Designing an antibody Fv against a SpaA-like prealbumin fold domain

The binder covers a surface of strands and loops on a Clostridium SpaA-like prealbumin fold domain-containing protein, where hydrophobic side chains lie beside a short run of charged ones.

The target: MSDTTSKENNENITDIMSEQNEEAKVLNSGEIIVISILECGENEYLQGVKINLYKINGLSPVLIESKVTNEEGKVIFSRVEEGCYRIIEIIDKKYFEKPKYISWNEIIIDNNNKKQKVVVVNKIKNNISPNKHKHCI

The starting antibody: VH: QVQLVQSGAEVKKPGSSVKVSCKASGGPKPNKLSTDSWVRQAPGQGLEWMGGIIYIYGKINYAQKFQGRVTITADESTSTAYMELSSLRSEDTAVYYCARNDLPQVTYVWGQGTTVTVSS VL: DIQMTQSPSSVSTSVGDRVTITCRASQDADLFIAWYQQKPGKAPKLLIYDAKDLESGVPSRFSGSGSGTDFTLTISTLQPEDFATYYCQQSLSDPETFGGGTKVDIK

Computed backbone of the complex, before any changes:
Amino acid sequence: MSDTTSKENNENITDIMSEQNEEAKVLNSGEIIVISILECGENEYLQGVKINLYKINGLSPVLIESKVTNEEGKVIFSRVEEGCYRIIEIIDKKYFEKPKYISWNEIIIDNNNKKQKVVVVNKIKNNISPNKHKHCI
Amino acid sequence: QVQLVQSGAEVKKPGSSVKVSCKASGGPKPNKLSTDSWVRQAPGQGLEWMGGIIYIYGKINYAQKFQGRVTITADESTSTAYMELSSLRSEDTAVYYCARNDLPQVTYVWGQGTTVTVSS
Amino acid sequence: DIQMTQSPSSVSTSVGDRVTITCRASQDADLFIAWYQQKPGKAPKLLIYDAKDLESGVPSRFSGSGSGTDFTLTISTLQPEDFATYYCQQSLSDPETFGGGTKVDIK
């Protein structure tokens, strides 16, 4: 943003500082919502799954935050800075298939993409007869 | 956090049976997304897996060494798992542990152990 | 059944040393290896799961590596509270077998 507007209103310094604070707040208001579900005959929210948010900064992604899904299978990452991010779900690989991310698990936060949603689909491995043992909760 | 509390120590004669309980308490949820395992440790020895219940599959597996002598059961209403070992021998003297893995994460939690002494 | 061969069976060492403990699986165990610490009279305590993932609250001086059949637990700078017996365990297939243990003692 150019400096020309700030020079036009010298007597409104307090208003200018308030506008800068609001703009910084808006710029730092990125949001990533992750919903984890258990794929069975009736899709169900998957509570208790760890979701890691990594910021992609060149060679080595940096862990920003780790949260566990609630009763709605949901995690919300708030006040996310602009940048590129990767969502990784941590789940017991012995009993669950590899997570499937709908559409993709790498996310851009910028002025045109402030609010992002990732759906993670989980499937219990088929190790038992299908006859009466429910794989879903 | 979830806690596993086992029944108290027992002294048994050869040829008898022992039944150890393991009650789960605390933690955010009881559910069928878990496993319970039984592991023993003889004095001065390593850890030996005996068997377990995989609640998500409704399946009970036993180590072949104990097949026919061990029975693992559970009571969902009381959140309690049981392991019964029959035809006891002196070699069965050990500390018996229960362990729980609460899915969907890997979250192994162990009970305090139950000492079973088999002596004539 | 998958057999776990753990080595060494004991190590005599000093505070500040690097300790390396290995486990070999008789068959491919993928990444399904856990490492436990056990002190006398206590239940085992999980340190590492899925071969390399650190359990919550476990100090970062503990690390795990490996996949398939060869696995390693490393204590980078041994502390006084680390003298204990360590076990690996495979959980890929039942029975979920343990290694024979490694006793880490003060020199």
């Amino acid at each position: 943003m150019s400096d020309t507007t700030s020079k036009e209103n010298n007597e409104n310094i307090t208003d200018i500082m308030s506008e800068q604070n609001e703009e910084a707040k808006v710029l730092n208001s990125g949001e990533i919502i992750v919903i984890s579900i258990l794929e069975c005959g009736e899709n169900e929210y998957l509570q208790g799954v760890k979701i890691n948010l990594y910021k992609i900064n060149g060679l080595s992604p940096v862990l920003i935050e780790s949260k566990v899904t609630n009763e709605e299978g949901k995690v919300i990452f708030s006040r996310v800075e602009e940048g590129c991010y990767r969502i990784i779900e941590i789940i017991d690989k012995k009993y669950f298939e590899k997570p499937k991310y709908i559409s993709w698990n790498e996310i851009i936060i910028d002025n045109n993409n402030k609010k992002q949603k990732v759906v993670v689909v989980n499937k219990i491995k088929n190790n038992i007869s299908p006859n009466k043992h429910k794989h879903c909760i | 956090q979830v806690q596993l509390v086992q029944s108290g120590a027992e002294v048994k004669k050869p040829g008898s049976s022992v039944k150890v309980s393991c009650k789960a308490s605390g933690g955010p949820k009881p559910n069928k997304l878990s496993t319970d395992s039984w592991v023993r440790q003889a004095p001065g020895q390593g850890l030996e897996w005996m068997g377990g219940i995989i609640y998500i599959y409704g399946k009970i597996n036993y180590a072949q060494k104990f097949q026919g002598r061990v029975t693992i059961t559970a009571d969902e209403s009381t959140s309690t798992a049981y392991m019964e070992l029959s035809s006891l021998r002196s070699e069965d003297t050990a500390v018996y542990y229960c362990a729980r893995n609460d899915l969907p994460q890997v979250t192994y939690v162990w009970g305090q152990g139950t000492t079973v002494t088999v002596s004539s | 059944d998958i057999q776990m061969t753990q080595s060494p069976s004991s190590v005599s060492t000093s505070v500040g040393d690097r300790v390396t403990i290995t486990c070999r699986a008789s068959q491919d165990a993928d990444l399904f290896i856990a490492w436990y610490q056990q002190k006398p009279g206590k239940a085992p305590k999980l340190l590492i799961y899925d071969a390399k993932d650190l359990e919550s609250g476990v100090p970062s001086r503990f690390s795990g590596s490996g996949s398939g059949t060869d696995f390693t637990l490393t204590i980078s700078t041994l502390q006084p509270e680390d003298f204990a017996t360590y076990y690996c365990q495979q959980s890929l297939s039942d029975p979920e077998t343990f290694g024979g243990g490694t006793k880490v003692d003060i020199k």

Antibody residues carry H: for the heavy chain or L: for the light, numbered sequentially along each, and unprefixed residues belong to the target. All structures and binding outcomes here are predictions from a modelled interface, with nothing measured.

At the outset, heavy CDR3 lies against Leu46, Gly48, Val49, Ile91, Asp92 and Phe96. Heavy CDR2 meets Tyr95, and the light chain faces Lys93 and Lys94. Each round mutates the incumbent, the best design so far.

What does H:p.Leu33Tyr do in heavy CDR1? The variant is predicted to bind worse. The leucine rests against Ile137, whereas the tyrosine version has no reliable pose, so we cannot tell whether the ring or its hydroxyl is responsible.

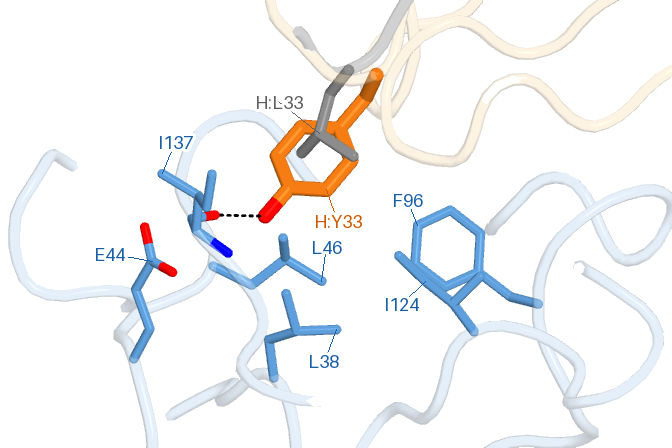
H:p.Leu33Tyr near Leu46, Phe96 and Ile137, with the old side chain gray, the new one orange and target residues blue, as in all close-ups. In every panel, a dashed line is a polar contact in that particular model; the text goes by what most predictions agree on, which may be fewer bonds.

How does H:p.Val106Lys fare in heavy CDR3? Predicted binding is worse. The valine touches Asp92, and a lysine could in principle pair with that acid. No dependable complex emerges, however, so a nearby opposite charge is no guarantee of a gain.

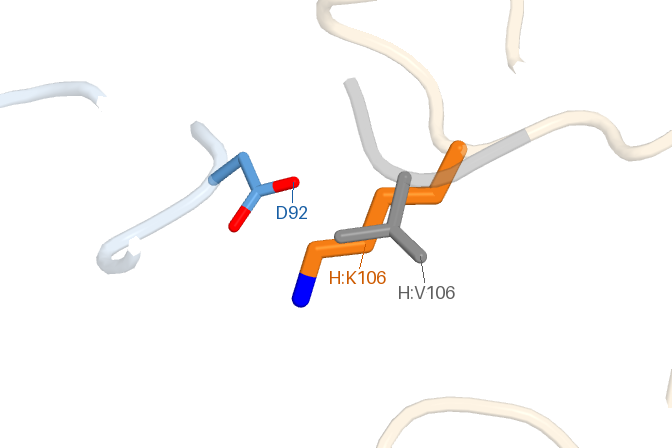
H:p.Val106Lys with Asp92.

What about H:p.Ile54Phe in heavy CDR2? It is predicted to bind worse. The isoleucine leans on Tyr95. A rigid ring may fit that space poorly, though the variant's placement is too uncertain to show it.

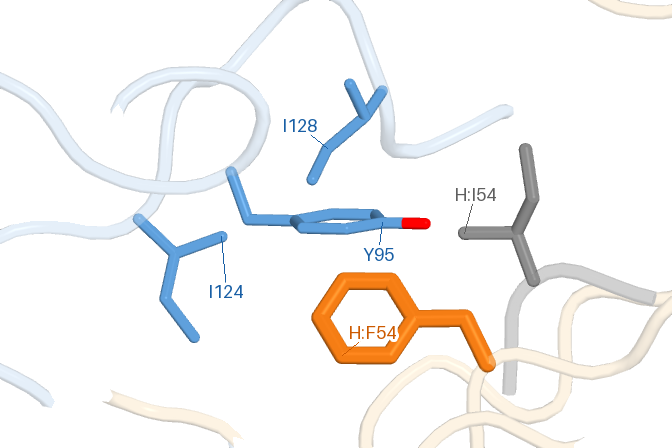
H:p.Ile54Phe among Tyr95, Ile124 and Ile128.

What follows from H:p.Asn31Lys + H:p.Ile56Val, in heavy CDR1 and CDR2? The pair is expected to bind worse. H:Asn31 contacts Ile137 and H:Ile56 contacts Ile124. One mutation adds charge and the other trims a hydrophobic group, but no convincing pose results, and their effects cannot be separated.

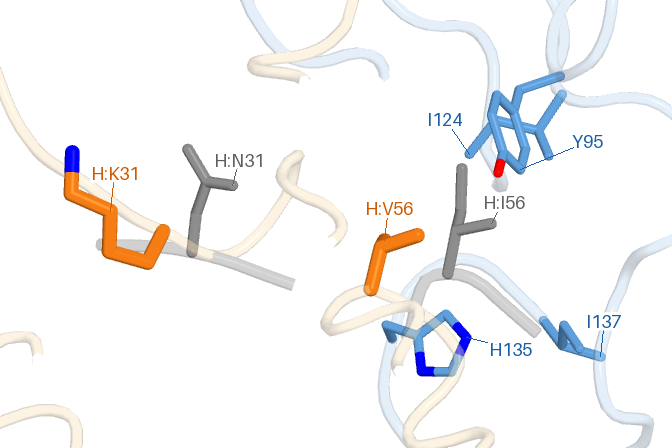
H:p.Asn31Lys + H:p.Ile56Val with Tyr95, Ile124, His135 and Ile137.

How does heavy CDR3 respond to H:p.Pro104Ile? The prediction is worse binding. The proline nestles among Leu46, Gly48, Val49, Ile91 and Phe96, with a backbone hydrogen bond to Asp92. Isoleucine is also hydrophobic, yet cannot be placed with confidence, which suggests that shape or backbone preference matters here too.

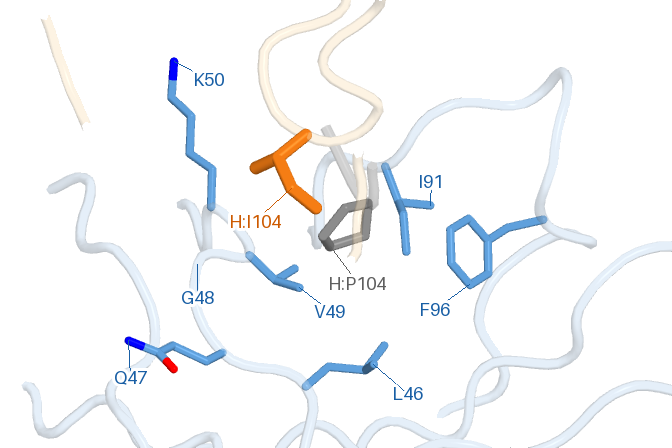
H:p.Pro104Ile among Leu46, Gly48, Val49, Ile91 and Phe96.

What happens with L:p.Asp50Tyr + L:p.Asp94Ile, in light CDR2 and CDR3? This variant is predicted to bind worse. L:Asp50 only grazes Lys93, while L:Asp94 forms a salt bridge with Lys94. Removing two acids opposite two lysines is a plausible cost, although the new pose is unreliable and neither mutation can be singled out.

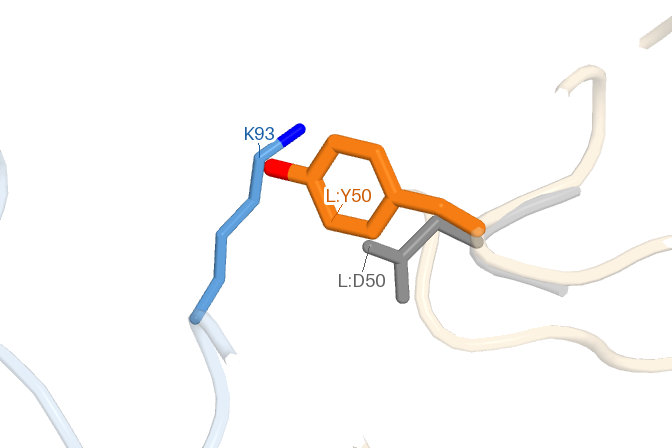
L:p.Asp50Tyr near Lys93, with the variant overlaid on the earlier design's pose.

What does H:p.Tyr57Trp bring to heavy CDR2? It is predicted to bind better and becomes the incumbent. Like the tyrosine, the tryptophan lies against Tyr95, Asn127 and Ile128 and hydrogen-bonds to the Lys125 backbone. Its broader ring probably covers this surface more fully, and neighbouring H:Ile56 now reaches Phe96.

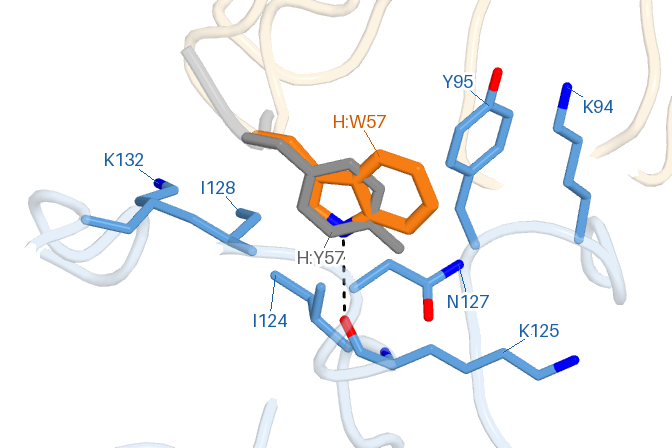
H:p.Tyr57Trp with Tyr95, Lys125, Asn127 and Ile128.

What is the effect of L:p.Asp94Asn? Binding is predicted to be worse, and the modelled arrangement is uncertain. Asparagine keeps the shape of aspartate without its charge, so attraction to Lys94 may matter. The aspartate only brushes that lysine in the incumbent, however, so direct contact explains little.

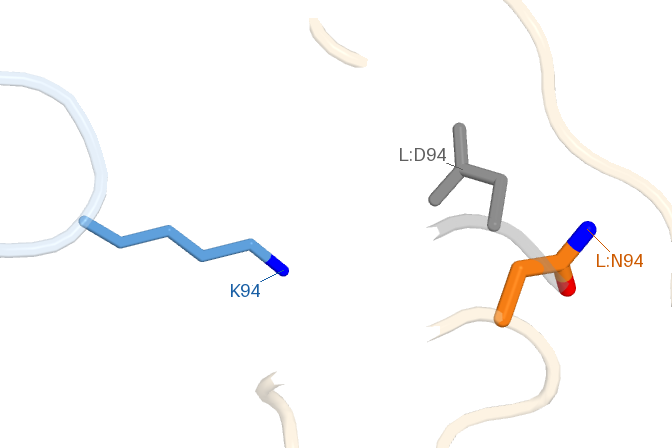
L:p.Asp94Asn with Lys94.

And L:p.Ser91Arg, in the same loop? The design is predicted to bind better, and the mutation is kept. The serine's backbone hydrogen bond to Lys94 survives, while the arginine adds packing against Lys94 and a salt bridge to Asp92. L:Asp94 also regains its bridge to Lys94. The long side chain seems able to reach the acid beside the lysines.

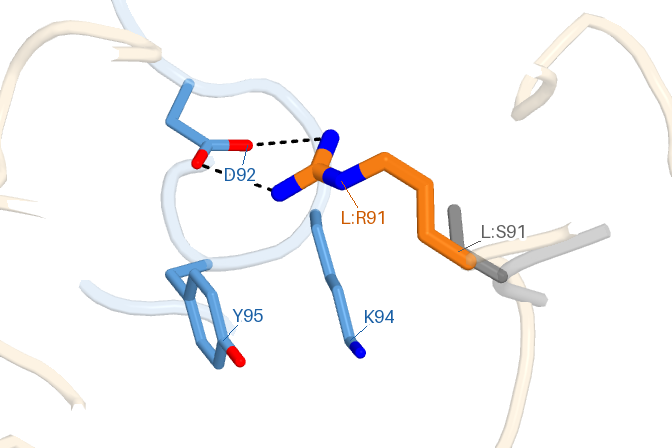
L:p.Ser91Arg with Asp92, Lys94 and Tyr95.

What comes of H:p.Leu33Trp + H:p.Pro104Leu? The pair is predicted to bind far better, and both mutations pass into the incumbent. H:Leu33 by now only skims Leu46, Phe96 and Ile124, whereas the tryptophan packs against all three and Leu38. H:Leu104 keeps the proline's hydrophobic neighbours, but its backbone bonds to Lys50 instead of Asp92.

Around them, H:Leu103 takes up a backbone bond to Asp92, H:Val106 gains Ile90 and Ile91, and H:Ile56 loses Phe96. Fuller hydrophobic coverage and a resettled loop are likely reasons, with the credit belonging to the pair.

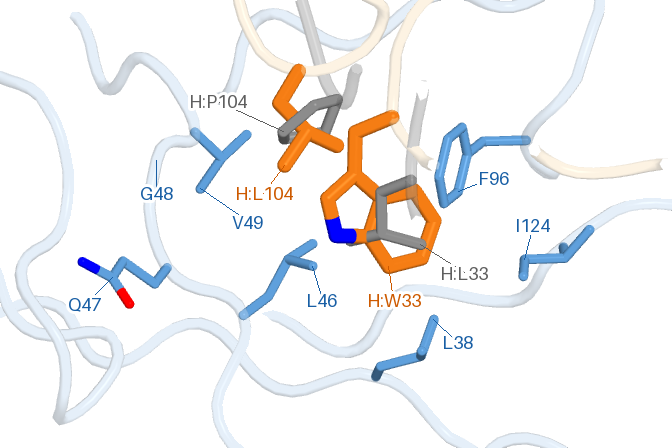
H:p.Leu33Trp + H:p.Pro104Leu with Leu38, Leu46, Val49, Phe96 and Ile124.

Where does H:p.Ile56Val + H:p.Leu104Val lead? Predicted binding is far worse. H:Val104 keeps the leucine's partners and backbone bond, position H:56 trades a faint touch on Ile124 for one on Ile137, and H:Trp57 picks up Ile124. These contacts hardly explain the drop, though shorter side chains may fill the space less snugly.

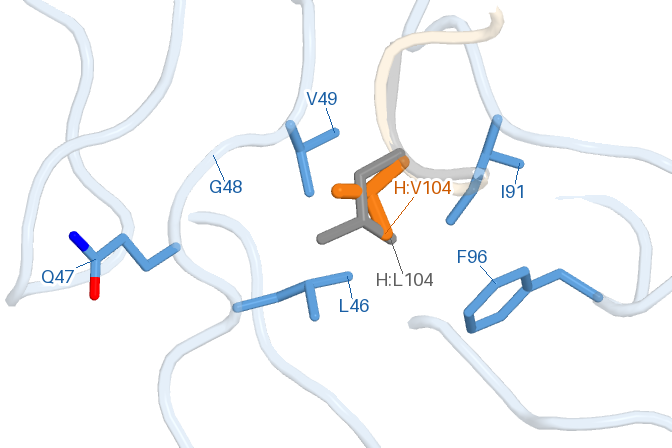
H:p.Leu104Val among Leu46, Val49, Ile91 and Phe96.

What of H:p.Leu104Ser by itself? It is expected to bind far worse, with no trustworthy pose. A small polar side chain is presumably a poor substitute for leucine among Leu46, Val49, Ile91 and Phe96.

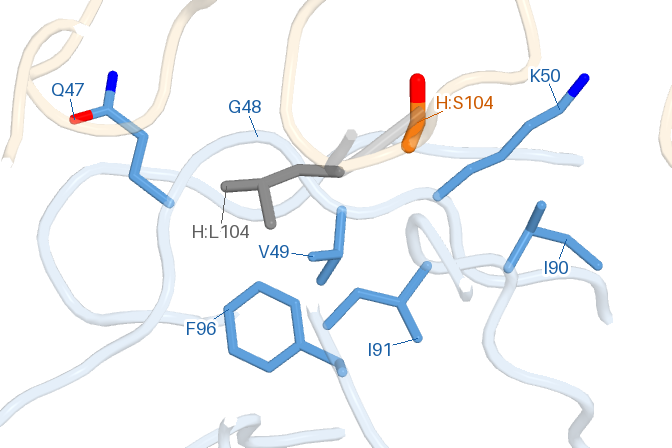
H:p.Leu104Ser with Gly48, Val49, Ile91 and Phe96.

How does H:p.Trp57Phe + H:p.Val106Tyr compare? The prediction is far worse binding. The incumbent's tryptophan sits on Tyr95 and Asn127, but phenylalanine contacts Ile124 and Ile128 instead. H:Tyr106 keeps Ile90 and Asp92 while losing Ile91. Either loss could contribute.

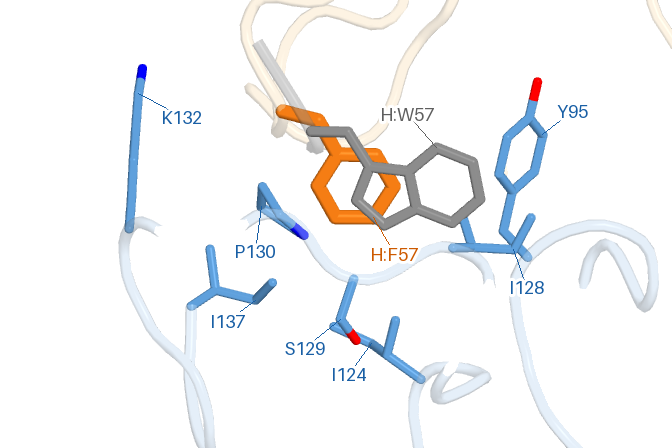
H:p.Trp57Phe near Tyr95, Ile124 and Ile128.

What does H:p.Trp33Leu + H:p.Ile54Met do? It is predicted to bind worse. The leucine keeps Phe96 and finds Ile137 but gives up Leu38, Leu46 and Ile124, the last of which H:Trp57 now touches. Methionine meets Tyr95 as isoleucine does. The contacts point toward the missing tryptophan, though the methionine may share the cost.

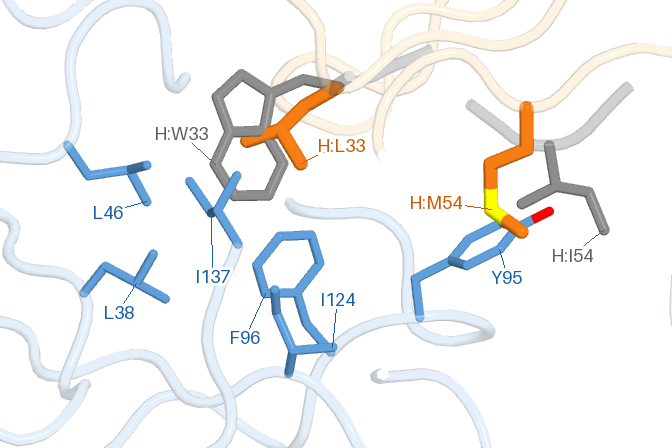
H:p.Trp33Leu + H:p.Ile54Met with Leu38, Leu46, Tyr95, Phe96 and Ile124.

How about H:p.Leu103Val in heavy CDR3? It is predicted to bind about the same, and the incumbent stays. Valine preserves the backbone bond to Asp92 and the packing against Asp92, Tyr95 and Phe96. Elsewhere, H:Trp57 gains Ile124 and H:Trp33 loses Leu38. This position appears to tolerate a shorter hydrophobic side chain.

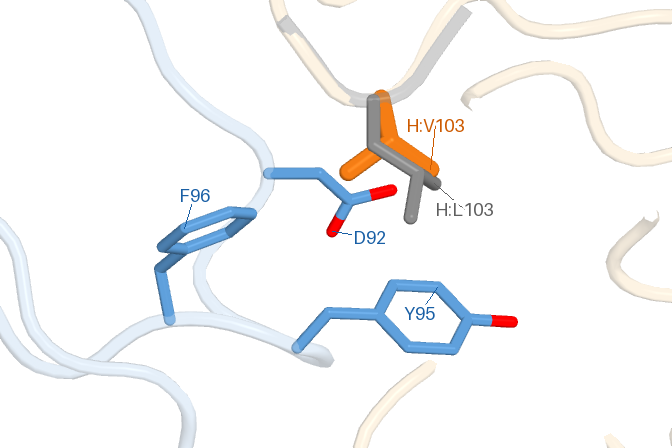
H:p.Leu103Val with Asp92, Tyr95 and Phe96.

What results from H:p.Trp57Tyr + H:p.Leu104Gln? The pair is expected to bind far worse. Tyrosine keeps Tyr95, loses Asn127 and bonds to the Lys125 backbone. Glutamine retains Gly48, Val49 and the Lys50 bond and adds a hydrogen bond to the Gln47 backbone, but leaves Leu46, Ile91 and Phe96. L:Tyr49 gains Ile90. The new contacts apparently cannot repay the lost packing.

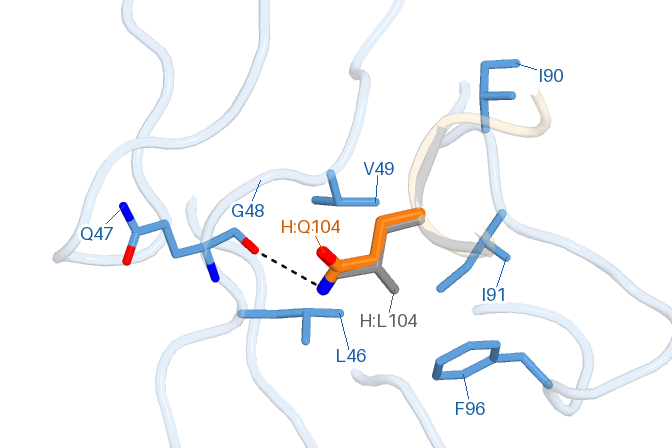
H:p.Leu104Gln with Leu46, Gln47, Val49, Ile91 and Phe96.

What happens with H:p.Leu104Gly? Binding is predicted to be far worse. Glycine makes only glancing contacts, without the leucine's packing or its bond to Lys50, and H:Gln105 loses its hydrogen bond to Gly48. H:Lys32 gains a salt bridge to Glu44 and H:Trp57 reaches Ile124, but these seem small compensation for an emptied hydrophobic site and a more flexible loop.

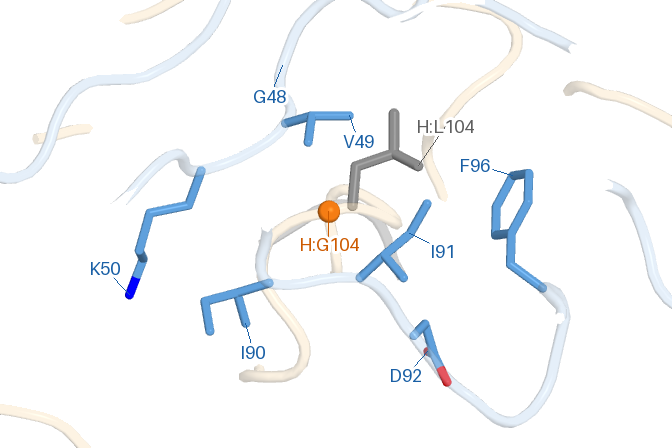
H:p.Leu104Gly with Gly48, Val49, Lys50, Ile91 and Phe96.

The best design overall carries H:p.Leu33Trp + H:p.Tyr57Trp + H:p.Pro104Leu + L:p.Ser91Arg. It has a confidently modelled interface and is predicted to bind far better than the starting antibody.

Its sequence: VH: QVQLVQSGAEVKKPGSSVKVSCKASGGPKPNKWSTDSWVRQAPGQGLEWMGGIIYIWGKINYAQKFQGRVTITADESTSTAYMELSSLRSEDTAVYYCARNDLLQVTYVWGQGTTVTVSS VL: DIQMTQSPSSVSTSVGDRVTITCRASQDADLFIAWYQQKPGKAPKLLIYDAKDLESGVPSRFSGSGSGTDFTLTISTLQPEDFATYYCQQRLSDPETFGGGTKVDIK

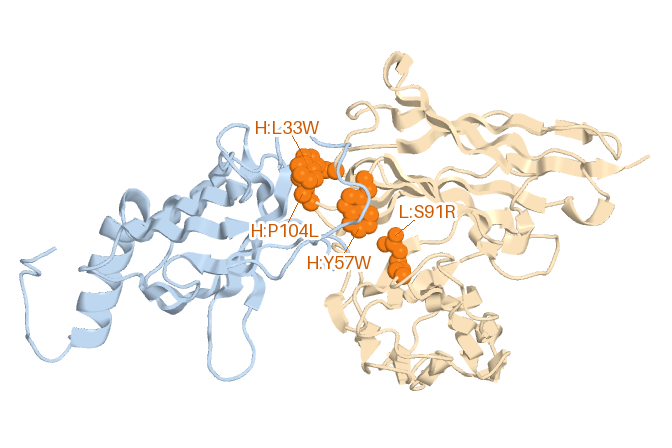
The whole final complex, with the target pale blue, the binder pale orange and the side chains that differ from the start as orange spheres.

So what does this target want? The predictions favor well-fitted hydrophobic side chains around Leu46 and Phe96: leucine at H:104, which also meets Val49 and Ile91, together with tryptophan at H:33, which extends to Leu38 and Ile124. Around Tyr95 they favor tryptophan at H:57 and isoleucine at H:54, with either leucine or valine at H:103. Valine suits H:106, while H:Asn101, H:Gln105 and the loop backbone supply hydrogen bonds.

On the light chain, the predictions favor acids facing the lysines. In the final model, L:Asp50 and L:Asp53 pair with Lys93, and L:Asp94 and L:Glu96 with Lys94. Arginine is preferred to serine at L:91, although only its backbone bond to Lys94 persists in that model.

They argue against small or polar residues at H:104, lysine at H:106 and loss of the charge at L:94. They also discourage adding bulk or hydrophobicity without regard to shape, since tyrosine at H:33, phenylalanine at H:54 and isoleucine at H:104 are each predicted to bind worse than the residue they replace.